The target is a bacterial RelE/StbE family addiction module toxin.

Target sequence: MYRVEFSESAVKQLKKLDKQTARVIKNWVIKNLVDTLDPRHHGKALKGIWRYRVGDYRLFAEIKDEVVTIFIFEVGHRKEIYK

Starting binder sequence: MLEELLRRLEELLRSPRFRRAVRRLERGEISEDEFARINAEDFERARRFMKENLSREERIEFHNRLGERLFRHFGEAFEIIFVIFYLKLKEVFQ

Predicted complex (target, then binder):
């Protein structure tokens, strides 16, 4: 089963979001990624990096099979955060 | 020094050469590996600049701003471009 880690960068990005939005993203990660047996099911591969969609937000991750970890290094919003 | 790197990034993203490479990538005219190779010197210069001139905190801030800038300039194409940047600069983005 996979665990989830967030990079320092991703943590800072989550802290910049309003609390409700951050909660939605965290809940999605808990429901769909934490303790998963298939970390790739919900994502799309982009050059070996995995992109997940949570509403208008995108999570980018490395899947580190050797340590059974999904390493989320980017949390971004296509419309509002990237202005 | 962070602001100088951001200025250099903006110059790159606005350059006709880089923008043509992005359009060719979007159209499937070049591969993702060829895009990375075409821009290899730009990635290497950025990596060296960050290692020599930026604190860890500044490198993390650059990472956060990179995604914002790429989306502003390239819209939905930003995802693959961002991934290529990340893979090339990964060692300094910890």
């Amino acid at each position: 089963m996979y665990r989830v880690e967030f990079s320092e960068s991703a943590v800072k990005q989550l802290k910049k979001l309003d609390k409700q939005t951050a909660r939605v993203i965290k809940n999605w990660v808990i429901k769909n990624l934490v303790d998963t047996l298939d970390p790739r099911h919900h994502g799309k591969a982009l050059k070996g990096i995995w992109r997940y969609r949570v509403g208008d937000y995108r999570l980018f991750a490395e899947i580190k099979d050797e340590v059974v970890t999904i390493f989320i290094f980017e949390v971004g919003h296509r419309k509002e955060i990237y202005k | 020094m962070l602001e100088e790197l951001l200025r250099r990034l903006e110059e790159l993203l606005r350059s006709p050469r880089f923008r043509r490479a992005v359009r060719r990538l979007e159209r499937g005219e070049i591969s993702e590996d060829e895009f990375a190779r075409i821009n290899a010197e730009d990635f290497e210069r950025a990596r060296r600049f960050m290692k020599e001139n930026l604190s860890r905190e500044e490198r993390i801030e650059f990472h956060n701003r990179l995604g914002e800038r790429l989306f502003r300039h390239f819209g939905e194409a930003f995802e693959i471009i961002f991934v290529i940047f990340y893979l090339k600069l990964k060692e300094v983005f910890q």

Every structure and binding outcome here comes from computation, not from laboratory measurement.

## Round 1: E68Q

What happens when E68Q replaces an acid on the binder's fourth helix with a neutral amide?

Result: The design ranks about the same as the starting binder, which remains the reference, the best design so far. Glu68 rests against the target's Tyr82, whereas Gln68 finds no lasting partner. That contact appears to contribute little.

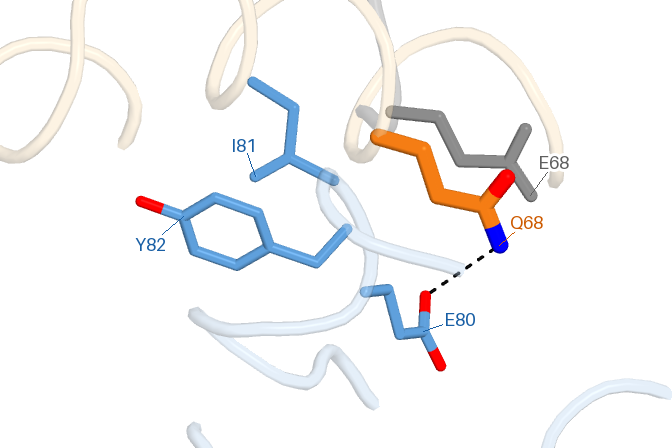
The E68Q swap, with the old side chain in gray, the new one in orange, and target residues Glu80, Ile81 and Tyr82 in blue. Here and below, any dashes link polar atoms that lie close in one sampled model; the discussion ignores those that don't recur across predictions.

## Round 2: F71R

How does F71R, which trades an aromatic ring on helix 4 for a long, positive side chain, affect the binder?

Result: It scores level with the reference and is not kept. The binder's Phe71 lies against Arg78 in a target loop. Arg71 instead forms a salt bridge with the target's Glu74, touches Gly76 and Glu80, and hydrogen bonds to the backbone of His77. These polar interactions may only repay the cost of losing the ring and pulling a charged group away from water.

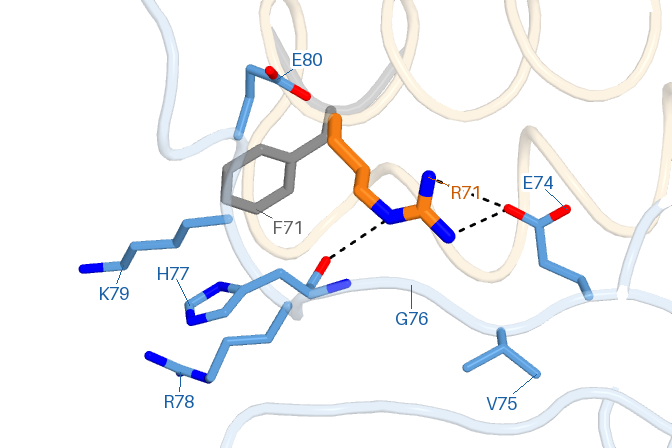
F71R beside the target stretch from Glu74 to Glu80.

## Round 3: I80L and Y86F

What comes of two conservative swaps on the binder's fifth helix, I80L and Y86F?

Result: The pair ranks far worse than the reference and is dropped. In the reference, the binder's Ile80 only grazes the target's Leu46 and Lys47. Its Tyr86 sits against target residues Ile49, Glu62 and Phe73 and hydrogen bonds to Glu62. The variant cannot be placed reliably on the target. The missing tyrosine hydroxyl is a plausible cause, but this round cannot separate the swaps.

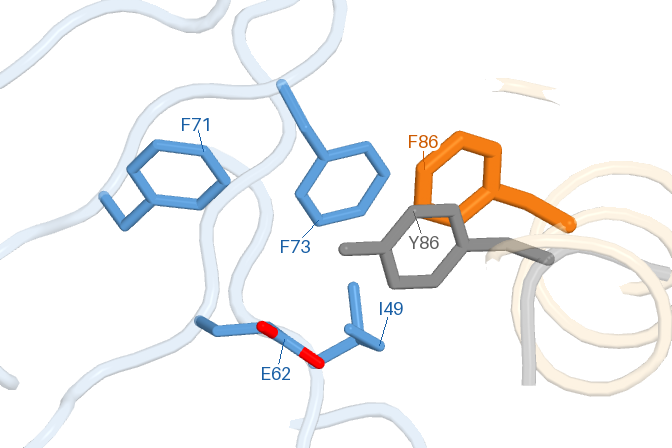
Y86F with target residues Ile49, Glu62, Phe71 and Phe73.

## Round 4: E57D

Does it matter if E57D shortens an acidic side chain on helix 4 by one carbon?

Result: Predicted binding is essentially unchanged, and the reference stays. Glu57 just brushes the target's Lys12, while Asp57 sits near the like charge of the target's Glu8. The binder's His63 also loses contact with the target's Phe73. Both changes look unfavorable, yet neither registers in the outcome.

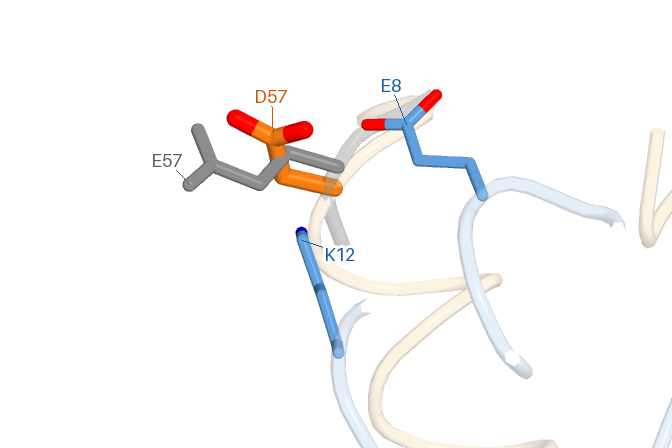
E57D near the target's Glu8 and Lys12.

## Round 5: N64I

What does N64I do by putting a branched hydrocarbon in place of a small amide on helix 4?

Result: The variant is predicted to bind more tightly and becomes the reference. Asn64 hydrogen bonds to Ser9 and touches Gln13, both on a target helix. Ile64 gives up the hydrogen bond but lies across Ser9, Lys12 and Gln13. Even polar residues have carbon-rich stems, and covering them probably pays better than the old bond. Elsewhere, the binder's Glu76 gains a salt bridge to the target's Arg53, and the binder's Phe78 meets the target's Arg58.

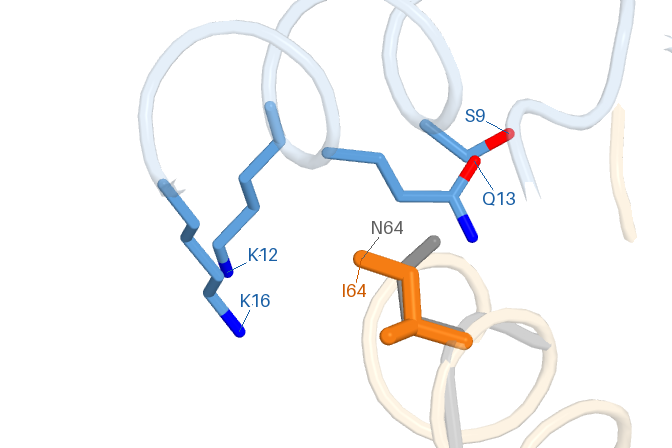
N64I with target residues Ser9, Lys12, Gln13 and Lys16.

## Round 6: I64K and E76W

How does the binder respond to a positive charge from I64K together with a bulky ring from E76W on helix 5?

Result: It scores far below the reference, and neither swap is kept. The pair removes both Ile64, which covers the target's Ser9, Lys12 and Gln13, and Glu76, which pairs with the target's Arg53 and Arg58. No dependable bound arrangement emerges. Repulsion between Lys64 and the target's Lys12 could contribute, as could the lost salt bridges.

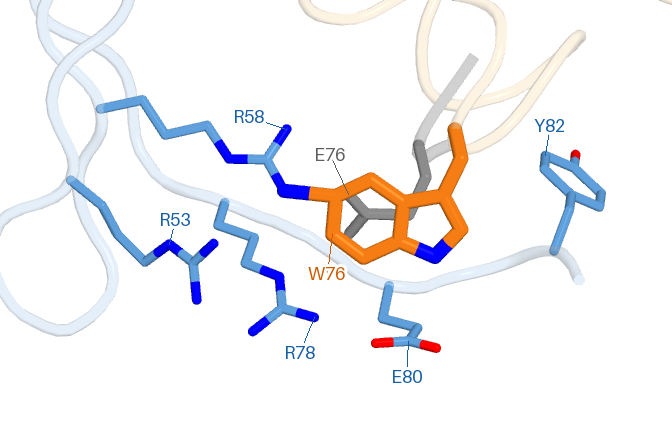
E76W with target residues Arg53, Arg58, Arg78, Glu80 and Tyr82.

## Round 7: I64Q

What if I64Q puts an amide back at position 64, this time with a longer reach than asparagine?

Result: The design is predicted to bind more weakly, so Ile64 stays. Gln64 still touches the target's Gln13 and adds a hydrogen bond to Lys16, but no longer covers Ser9 or Lys12. The binder's His63 also loses its hold on the target's Ser9, and Glu76 its salt bridge to the target's Arg53. A hydrogen bond again seems a poor substitute for nonpolar contact here.

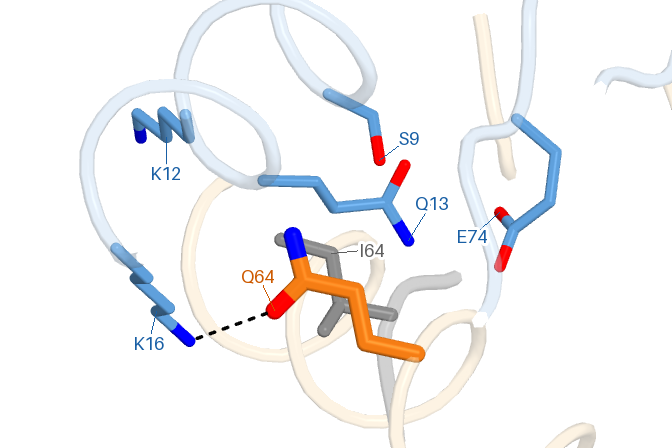
I64Q alongside the target's Ser9, Lys12, Gln13, Lys16 and Glu74.

## Round 8: E61D

What is the effect of trimming another helix 4 glutamate with E61D?

Result: The variant ranks alongside the reference and is set aside. Glu61 makes only glancing contact with the target's Lys16, and Asp61 has no consistent partner. With the charge preserved, there is apparently little to lose.

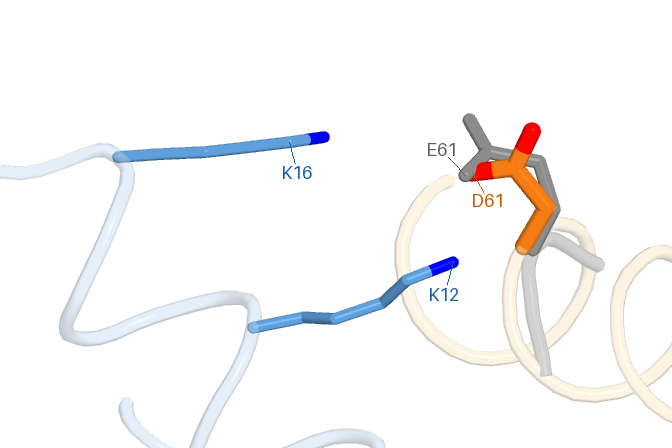
E61D near the target's Lys12 and Lys16.

## Round 9: F71K and F78Y

What follows when two binder phenylalanines change at once, through F71K on helix 4 and F78Y on helix 5?

Result: Together the swaps are predicted to stabilize the complex, and both enter the reference. The binder's Phe71 leans on the target's Arg78 and Lys79, whereas Lys71 hydrogen bonds to the backbone of His77 and lies along Lys79 and Glu80. At binder position 78, the ring stays against the target's Phe60 but exchanges Arg58 for Arg78 as a neighbor.

The gain comes although the binder's Glu76 loses its salt bridges to the target's Arg53 and Arg58, and the binder's Phe82 parts from the target's Phe73. More polar side chains may suit this charged target loop, but neither swap is tested alone, so neither can take the credit.

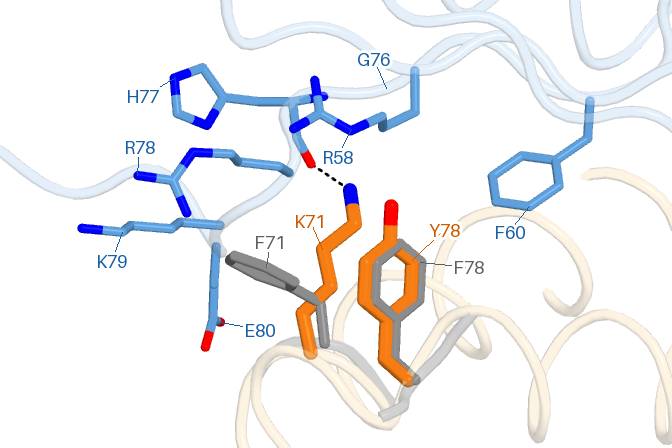
F71K and F78Y with the target's Arg58, Phe60 and the stretch from Gly76 to Glu80.

## Round 10: I64T

How does I64T fare, keeping isoleucine's branching in a smaller, more polar side chain?

Result: It ranks far worse and is discarded. In the current reference, Ile64 presses against the target's Lys12 and Gln13, while Thr64 only skims Ser9, Gln13 and Lys16. The binder's Glu61 also loses a salt bridge to the target's Lys12, and a new contact between the binder's Ile84 and the target's Lys47 does not compensate. Threonine probably offers too little nonpolar surface to cover this patch.

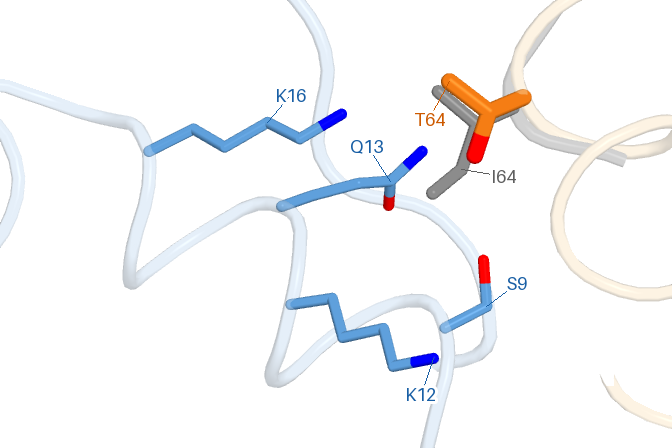
I64T with target residues Ser9, Lys12, Gln13 and Lys16.

## Round 11: Y86F

What does Y86F do on its own, removing just a hydroxyl group from helix 5?

Result: The variant is predicted to bind far more weakly, and Tyr86 is retained. Phe86 touches the same target residues, Ile49, Glu62 and Phe73, but cannot hydrogen bond to Glu62. The binder's Glu79 also loses its close fit against the target's Arg51. Since the ring contacts survive, the hydrogen bond is the likely key. This swap could also be enough to explain round 3, although the reference has since changed.

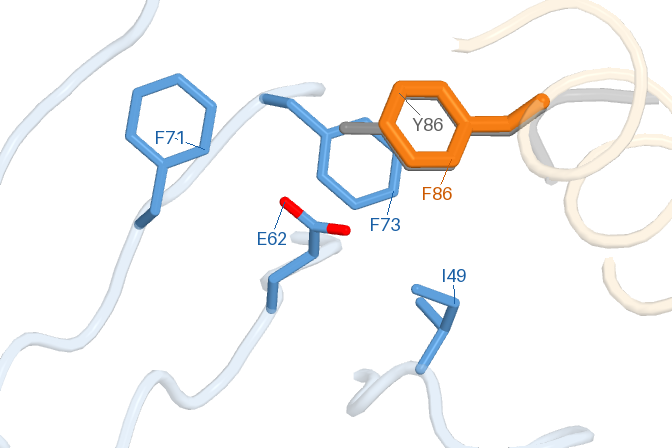
Y86F among the target's Ile49, Glu62, Phe71 and Phe73.

## Round 12: E79D

Does side-chain length matter when E79D shortens an acid on helix 5?

Result: The design scores below the reference, so Glu79 stays. Glutamate forms salt bridges with the target's Arg51 and Arg58 while resting on Phe60. Aspartate keeps the Arg51 bridge and the Phe60 contact but appears too short to engage Arg58 as well. The binder's Tyr78 gains a hydrogen bond to the target's Glu74, while binder residues Lys71 and Gln94 lose touch with the target's Lys79 and Phe71, respectively.

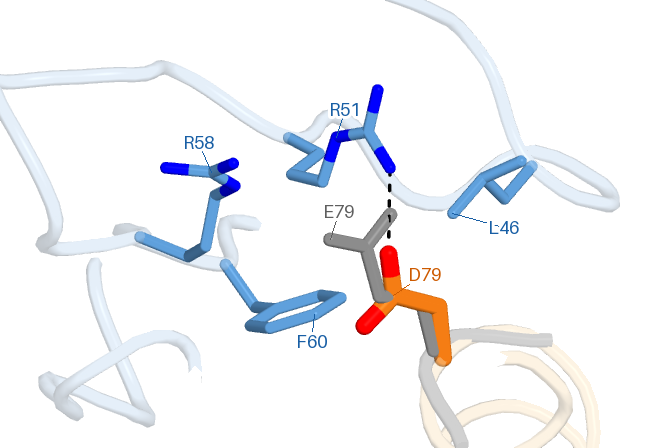
E79D with target residues Leu46, Arg51, Arg58 and Phe60.

## Round 13: H63F

What changes when H63F exchanges a polar ring on helix 4 for a nonpolar one?

Result: The swap is predicted to stabilize the complex and joins the reference. His63 contacts the target's Ser9 and Phe73 and hydrogen bonds to Glu74. Phe63 keeps the Ser9 and Phe73 contacts without that bond, and the binder's Gln94 loses contact with the target's Phe71. A larger, more hydrophobic ring may simply be a better neighbor for Phe73, though no new contact accounts for the gain.

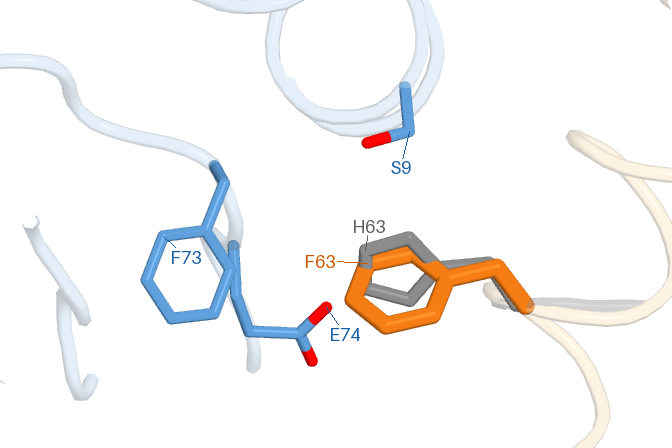
H63F beside the target's Ser9, Phe73 and Glu74.

## Round 14: R7E

What does a charge reversal on the binder's first helix, R7E, bring?

Result: The ranking is about the same, and the swap is not carried forward. Neither Arg7 nor Glu7 has a persistent contact with the target, which fits a position that has little influence on the interface.

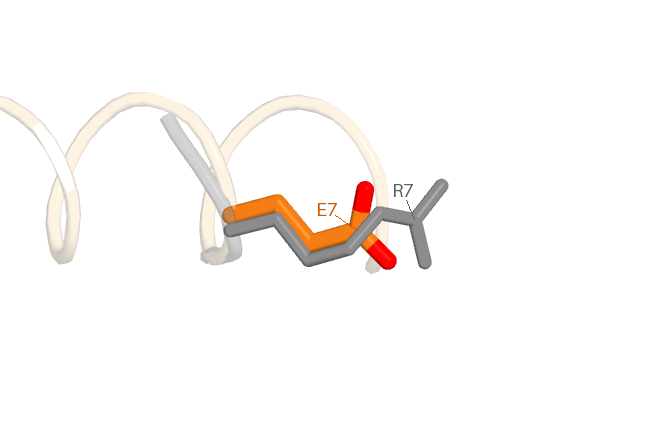
R7E, with no target residue close enough to be drawn.

## Round 15: K88E

And what about a charge reversal on helix 5, K88E?

Result: This design scores above the reference and takes its place. Neither Lys88 nor Glu88 steadily engages the target, so direct contacts do not explain the improvement. The binder's Tyr78 does settle against the target's Arg78, a contact also seen in round 9. A subtle shift of the helix or longer-range attraction to the target's basic residues is possible, but both are conjecture.

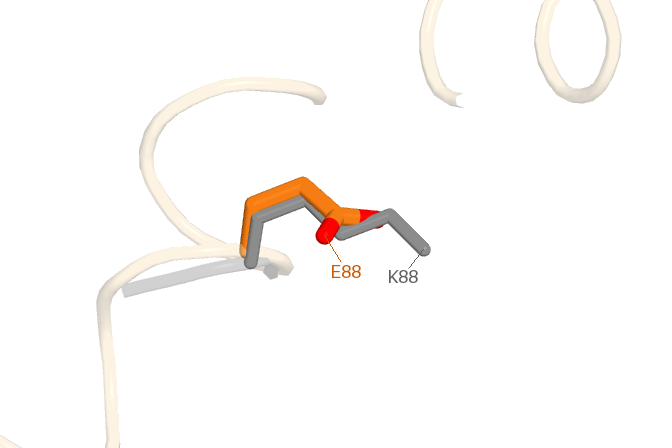
K88E, with no target residue near enough to appear.

## Round 16: L87D

How does L87D play out, replacing a hydrophobic side chain on helix 5 with a short acid?

Result: It is predicted to destabilize the complex greatly and is rejected. Leu87 nestles against the target's Lys47 and Ile49, while the Asp87 variant yields no trustworthy bound structure. Although an acid might seem a natural partner for lysine, this spot probably needs a nonpolar group to cover Ile49 and the lysine's carbon stem.

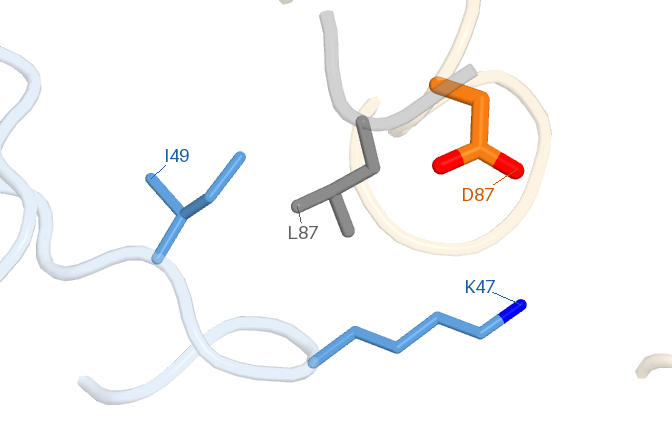
L87D next to the target's Lys47 and Ile49.

## Round 17: Y86R

What happens when Y86R puts a flexible, positive side chain in place of this helix 5 tyrosine?

Result: The variant ranks far worse, leaving the reference unchanged. Tyr86 combines ring contact with the target's Ile49 and Phe73 and a hydrogen bond to Glu62. Arginine could in principle pair with Glu62, but the modelled complex is too uncertain to show its contacts. Taken with Y86F, this suggests that the site needs both the ring and its hydroxyl.

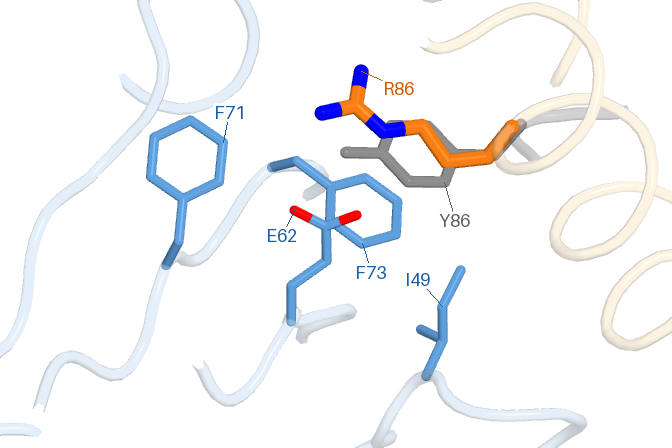
Y86R with target residues Ile49, Glu62, Phe71 and Phe73.

## Round 18: I64H

How does a flat, polar ring suit helix 4 when I64H introduces one?

Result: The design is predicted to bind more weakly, so isoleucine remains. Ile64 spans the target's Ser9, Lys12 and Gln13, whereas His64 touches only Gln13, to which it hydrogen bonds. As with asparagine, glutamine and threonine, a polar side chain seems to cover this stretch of target helix less effectively.

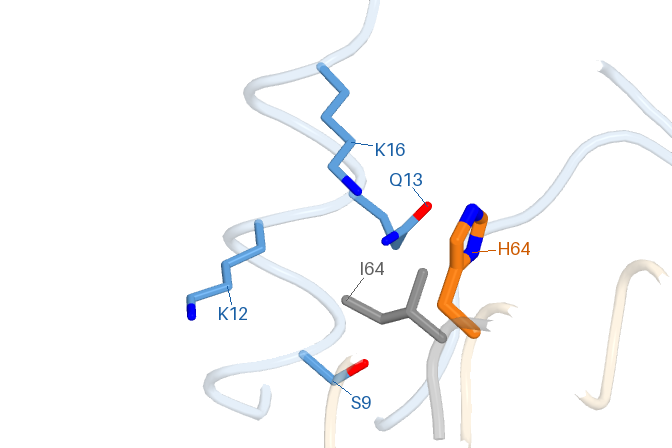
I64H alongside the target's Ser9, Lys12, Gln13 and Lys16.

## The final design

The best design is the reference from round 15, carrying H63F, N64I, F71K, F78Y and K88E. It ranks far better than the starting binder, and its interface is predicted with confidence.

Final binder sequence: MLEELLRRLEELLRSPRFRRAVRRLERGEISEDEFARINAEDFERARRFMKENLSREERIEFFIRLGERLKRHFGEAYEIIFVIFYLELKEVFQ

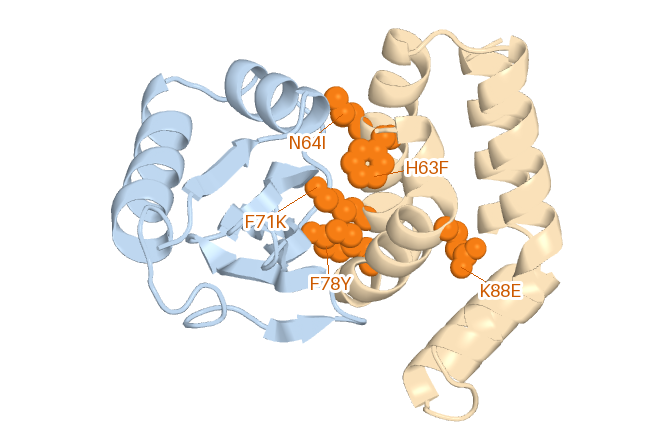
The whole final complex, with the target in pale blue, the binder in pale orange, and side chains that differ from the start as orange spheres.

## What this target wants from a binder

The predictions favor a binder whose fifth helix lays nonpolar side chains over the target's strands and meets the nearby charges with well-placed polar groups. The clearest preferences are tyrosine at 86, bonded to the target's Glu62, leucine at 87 against Lys47 and Ile49, and glutamate at 79, long enough to reach Arg51 and Arg58. The binder's Phe82 and Val83 add contact around the target's Phe60, and binder residues such as Asp33, Arg56 and Lys90 add salt bridges, though none of these is varied.

On helix 4, the predictions favor hydrophobic side chains over hydrogen bonding ones at 63 and 64: phenylalanine against the target's Phe73, and isoleucine across its Ser9, Lys12 and Gln13. The binder's Lys71 and Tyr78 are favored as a pair beside the target loop around Arg78, and Glu88 is favored without a clear structural reason.

The changes to avoid, according to the predictions, are a polar residue at 64, a shorter acid at 79, aspartate at 87, and the loss of tyrosine at 86, even to a residue as similar as phenylalanine.